Engineer: How does a small helical protein grip a surface where hydrophobic strands sit among acidic side chains and glycine-containing loops? That is the problem at this site on a DUF2199 domain-containing protein from Bacillales.

The target: MNFSEFTNPEHWFGGFYELSIEFHPVGDNKRLNQALIALQNFKFFNGLWKERQDFQLNSITLPINIDDERVNPFYGTLILSDGNTLPCLISVIKIEGESDWLDISIPQATLEQFYPYKYPLTKELNTWLAKVDEILIRIAETIYNHSPFELAMIGEEISGYTNQEEFTLVDSGRITCILPIRLHKCLGIQEKGEELSKQLRLFR

The starting 77-residue minibinder: MDELYKLLREFNSEELLEIMKEFREDNPELYDYYERHEDKFEGMSDRNLQIVYIKYFIPNPDLYEKFKEYLLKRRKK

Analyst: It has to cover the nonpolar patches while leaving buried polar groups with partners. All structures and binding outcomes here are computed, not measured. At the start, binder helix 4 lies across the target's strands, with helices 1 and 3 reaching the flanking loops.

Engineer: The starting design is the current lead. What do D2R, M44Q and K55L do to it?

Analyst: The variant is predicted to be strongly deleterious, with no reliable binding pose. Binder D2 loses the charge that pairs with target R70, and K55 the charge that pairs with target E18 and D103. Loop residue M44 only grazes the target in the lead. Lost salt bridges may matter, but no swap is isolated.

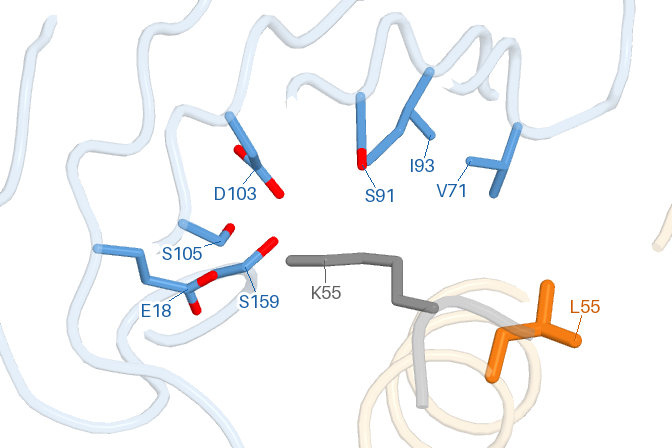
K55L, overlaid on the earlier pose near target E18, V71 and D103, with the old side chain gray, the new one orange and target residues blue. Here and below, any dashes link polar atoms that lie close in one sampled model; the text goes by what most predictions agree on, which may be fewer bonds.

Engineer: What about I51K with K55P, both in helix 4?

Analyst: That pair is predicted to be highly deleterious, and the model cannot place the binder with confidence. In the lead, I51 rests on target V71, I93 and I95. Lysine plausibly suits that greasy patch poorly, while proline removes the K55 salt bridges and may distort the helix.

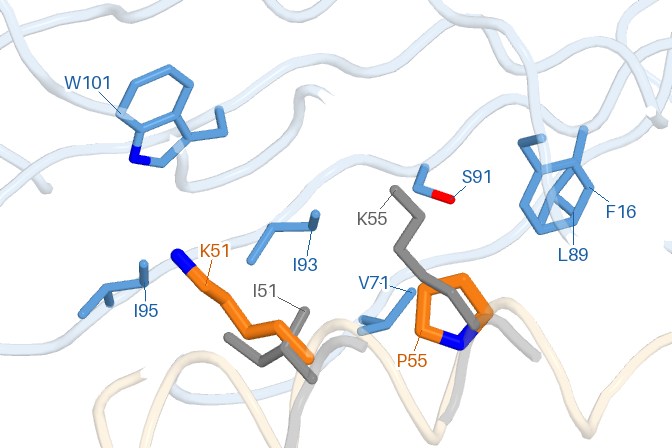
I51K and K55P, overlaid on the earlier pose near target V71, I93 and I95.

Engineer: And R9K, M44E and N48D?

Analyst: A strongly deleterious effect is predicted. In helix 1, R9's salt bridge to target E69 dwindles to a faint touch with lysine. Neither new acid holds a steady contact, the pose shifts, and binder D2 loses target R70. Adding negative charge near an acidic surface may contribute.

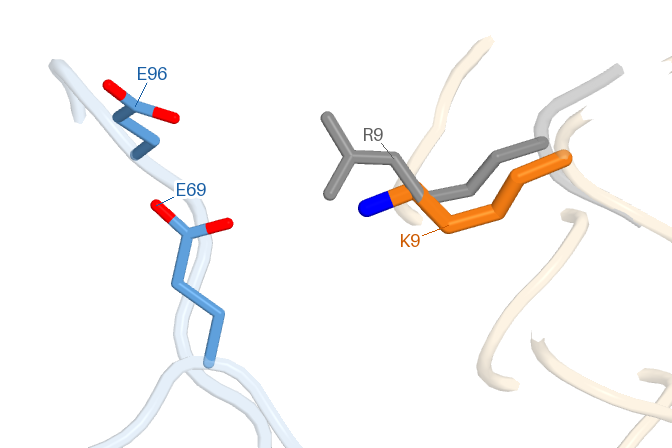
R9K beside target E69 and E96.

Engineer: How do D2E, Y33I and I58T fare?

Analyst: They are predicted to be neutral, so the lead stays. Binder E2 touches target R70 without the salt bridge. In helix 3, position 33 slides from target G14 and G15 to F13 and G14, while 58 in helix 4 keeps target P73 and trades V71 for L89. The shifted pose seems to exchange comparable contacts.

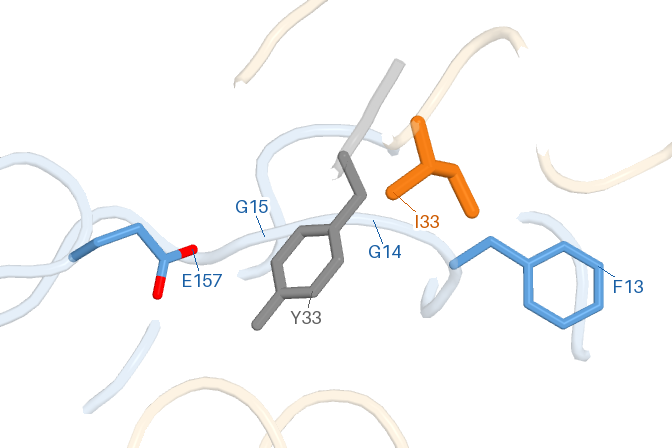
Y33I beside target F13, G14 and G15.

Engineer: Take N48L and I54T, in helix 4.

Analyst: The prediction is neutral. Leucine settles against target G160, which asparagine only brushes, and threonine keeps isoleucine's contact with target V71. Position 54 apparently tolerates a smaller, more polar branched side chain.

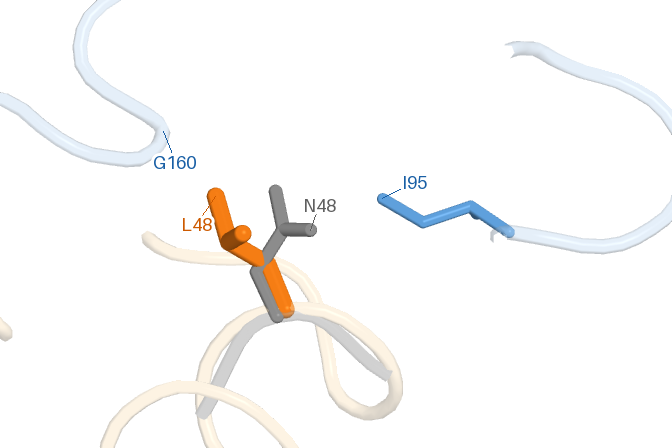
N48L beside target I95 and G160.

Engineer: What happens with R36M and K40R in helix 3?

Analyst: These too are predicted to be neutral. Methionine gives up R36's salt bridge to target E112 and hydrogen bond to Y117, but stays against Y119 and adds a backbone hydrogen bond there. Binder R40 keeps lysine's bond to the target's E156 backbone, though not to E157. The E112 bridge looks dispensable.

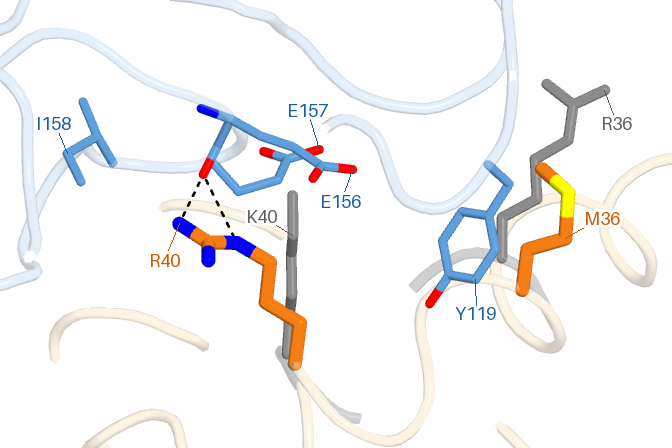
R36M and K40R near target Y119, E156 and E157, with the old binder overlaid on the new pose.

Engineer: And D2H with P59D?

Analyst: Overall, a neutral result is predicted. Histidine touches target R70 without a salt bridge. At the end of helix 4, aspartate abandons proline's packing on target W12 for a salt bridge to target R52 and a hydrogen bond to Y75. The pose shifts, and gains may simply offset losses.

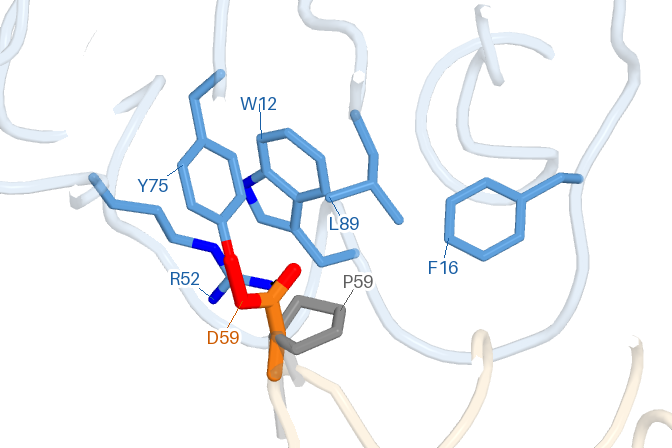
P59D among target W12, R52 and Y75.

Engineer: What of R36K and M44Y?

Analyst: The pair is predicted to be neutral. Lysine preserves the salt bridge to target E112 and makes a backbone hydrogen bond with Y119. Tyrosine at 44 only skims target E156 and E157, so its ring finds little to do.

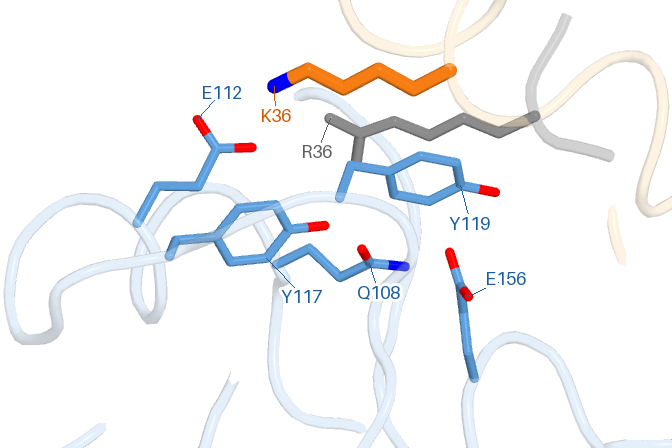
R36K near target E112, Y117 and Y119.

Engineer: How about N48H and K55Y?

Analyst: This variant is predicted to be beneficial and becomes the current lead. In a shifted pose, binder H48 goes beyond asparagine's glancing contacts, bonding to the target's E157 backbone and lying against G160 and Y161. Y55 replaces lysine's salt bridges with packing on target F16, S91, D103 and S159, plus a hydrogen bond to D103. Rings with polar groups plausibly suit this mixed surface, though the credit cannot be divided.

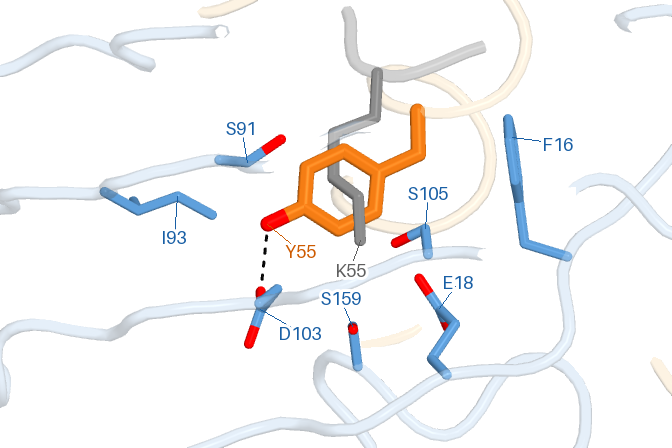
K55Y among target F16, S91, D103 and S159.

Engineer: From that lead, what do D2H, R9K and H48E do?

Analyst: They are predicted to be deleterious. Binder H2 leaves the R70 salt bridge for target D68, E69 and the K94 backbone, and position 9 loses an already faint contact. E48 keeps target Y161 but loses G160 and the bond to E157. An acid beside that acidic loop is a reasonable suspect, especially as D2H also appears in a neutral variant.

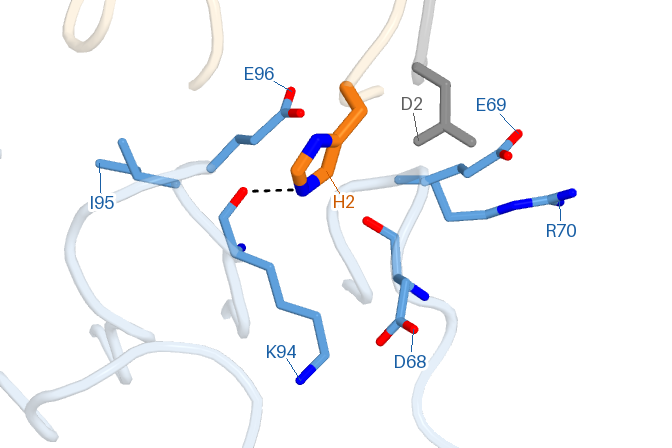
D2H near target D68, E69, R70 and K94, with the old binder overlaid on the new pose.

Engineer: And M44R with Y55I?

Analyst: Here the prediction is deleterious. Binder R44 stays as marginal as methionine. Of tyrosine's partners, isoleucine retains only target F16, and it cannot hydrogen-bond to D103. That loss may contribute, but it is not separated from the added arginine.

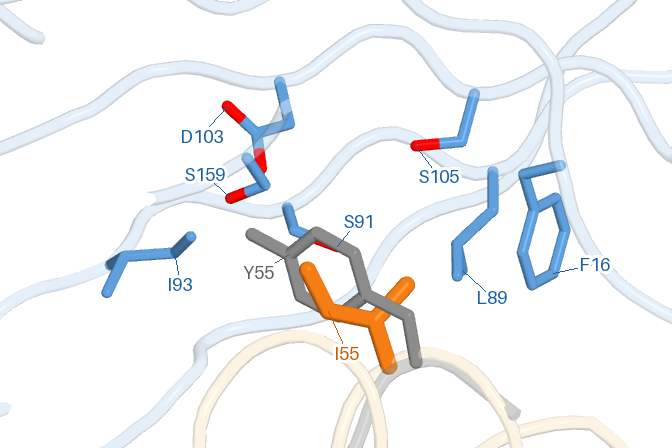
Y55I near target F16, S91 and D103.

Engineer: What about Y5H and Y55L?

Analyst: Together they are predicted to be neutral, leaving the lead in place. In helix 1, histidine loses Y5's packing on target V71 and I95. Leucine also lacks the D103 bond, yet touches both target F16 and I93. So that bond is not essential, and leucine may fit here better than isoleucine. It also cautions against blaming K55L alone for the earlier loss of the pose.

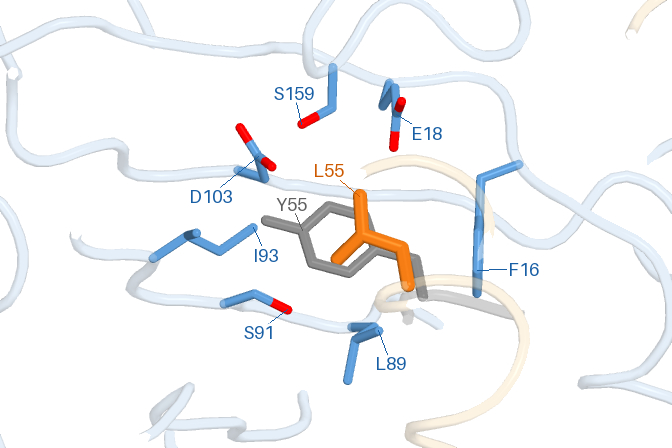
Y55L near target F16, I93 and D103.

Engineer: How do D2E and L63I compare with the lead?

Analyst: They are predicted to be severely deleterious. Binder E2 still bridges to target R70, and I63 in helix 5 still touches target F13, as leucine does. The pose shifts and binder R36 loses target E112, but these contacts do not explain so large a drop.

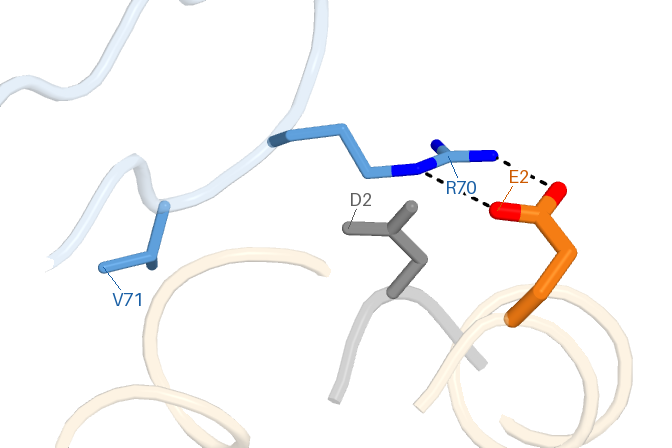
D2E beside target R70 and V71.

Engineer: Consider E29V, R36E and P59A.

Analyst: The combination is predicted to be beneficial, and it becomes the current lead. In helix 3, V29 packs against target F13, where glutamate has no steady partner. Binder E36 gives up the bridge to target E112 but keeps the backbone bond with Y119 and packs there. A59 retains target W12 and the backbone bond to target R52, losing F16. Covering F13 with a nonpolar side chain is a plausible source of the gain, though unproven.

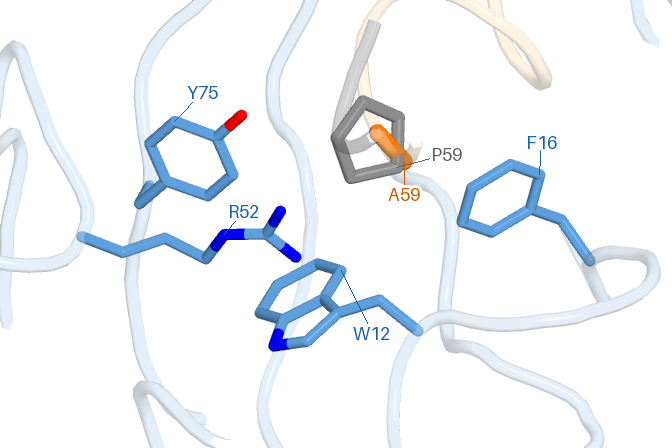
P59A near target W12, F16 and R52.

Engineer: What follows from E36W, K40W and M44N?

Analyst: A neutral outcome is predicted. Binder W36 loses target Y119, W40 touches target E156 without lysine's salt bridge, and N44 has no stable contact. Extra bulk appears to buy nothing at this edge, and the contacts leave unclear why the losses cost so little.

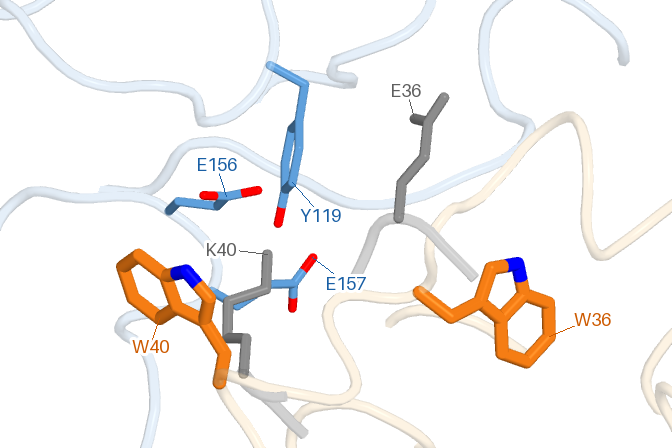
K40W and E36W near target Y119, E156 and E157.

Engineer: And H48L with Y56N?

Analyst: That variant is predicted to be strongly deleterious, with no dependable pose. Leucine cannot make H48's bond to the target's E157 backbone, and asparagine removes the helix 4 ring that rests on target G14. Leucine at 48 is tolerated in the earlier N48L variant, so Y56N or the changed surroundings may matter too.

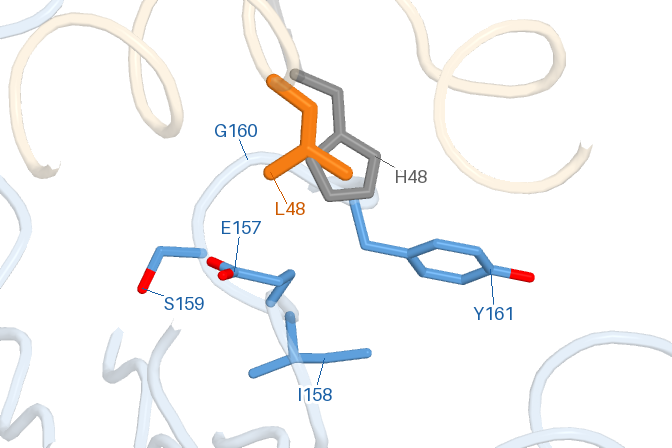
H48L, overlaid on the earlier pose near target E157, G160 and Y161.

Engineer: What do H37R and R47T do?

Analyst: They are predicted to be beneficial, giving a new current lead. In helix 3, R37 keeps histidine's packing on target Y119, turns its hydrogen bond with E156 into a salt bridge, and adds bonds to Q108 and Y117. In helix 4, T47 drops arginine's links to target E98 and G160, while binder K40 loses its bridge to E156. Arginine's reach and multiple donors at 37 probably outweigh those losses, though the swaps are not separated.

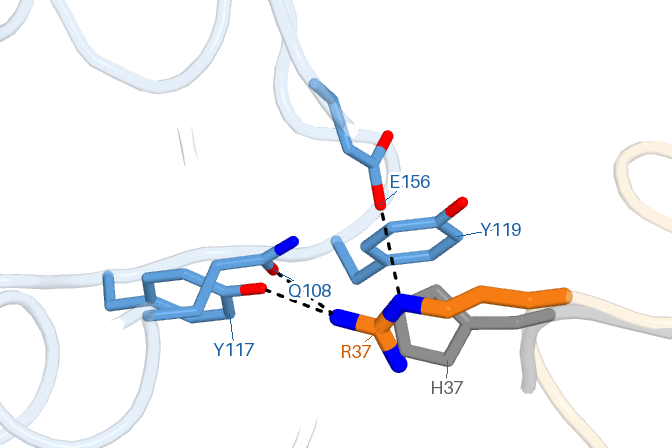
H37R among target Q108, Y117, Y119 and E156.

Engineer: And M1H with D2H, at the N-terminus?

Analyst: The effect is predicted to be neutral, so neither is kept. Binder H1 retains methionine's contact with target P73 but loses V71. H2 keeps a backbone bond to target E69 and removes the like-charge encounter there, but loses the bond to R70's backbone. These changes may cancel.

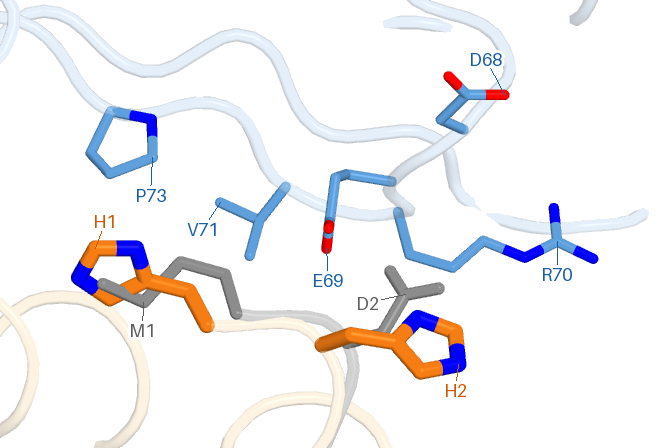
M1H and D2H near target E69, R70, V71 and P73.

Engineer: Which design comes out best overall?

Analyst: The one carrying E29V, R36E, H37R, R47T, N48H, K55Y and P59A. It is predicted to be far better than the start, with a confidently modelled interface.

Its sequence: MDELYKLLREFNSEELLEIMKEFREDNPVLYDYYEEREDKFEGMSDTHLQIVYIYYFIANPDLYEKFKEYLLKRRKK

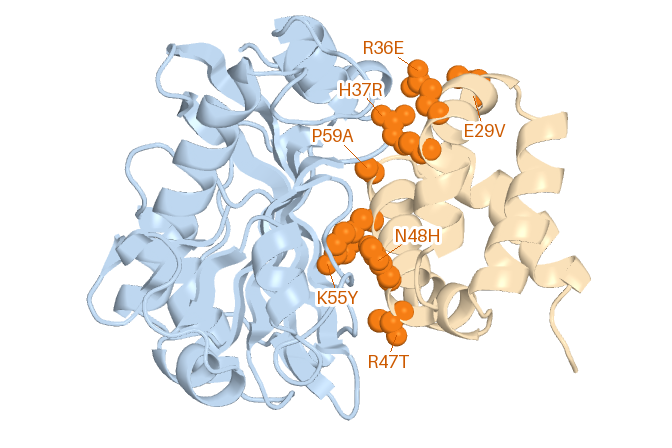
The final complex, with the target pale blue, the binder pale orange and side chains that differ from the start as orange spheres.

Engineer: So what does this target want from a binder?

Analyst: The predictions favor a largely nonpolar helix 4 across the target's strands, with binder I51, I54 and I58 around a tyrosine at 55 that covers target F16 and bonds to D103. Leucine at 55 can also serve. They favor binder H48 against the target's E157 to Y161 loop, and nonpolar or aromatic side chains at binder 29, 30, 33, 56, 59 and 63 around the target's W12 to G15 stretch. At the polar edge, they favor a long, positive donor at 37 for target Q108, Y117 and E156.

Binder positions 36 and 40 look permissive, and 44 contributes little. Because swaps come in groups, the warnings are tentative: avoid acids at 48, charge at 51, proline at 55, and removing the rings at 48 and 56 together. Even a conservative pair such as D2E with L63I can carry a large predicted cost.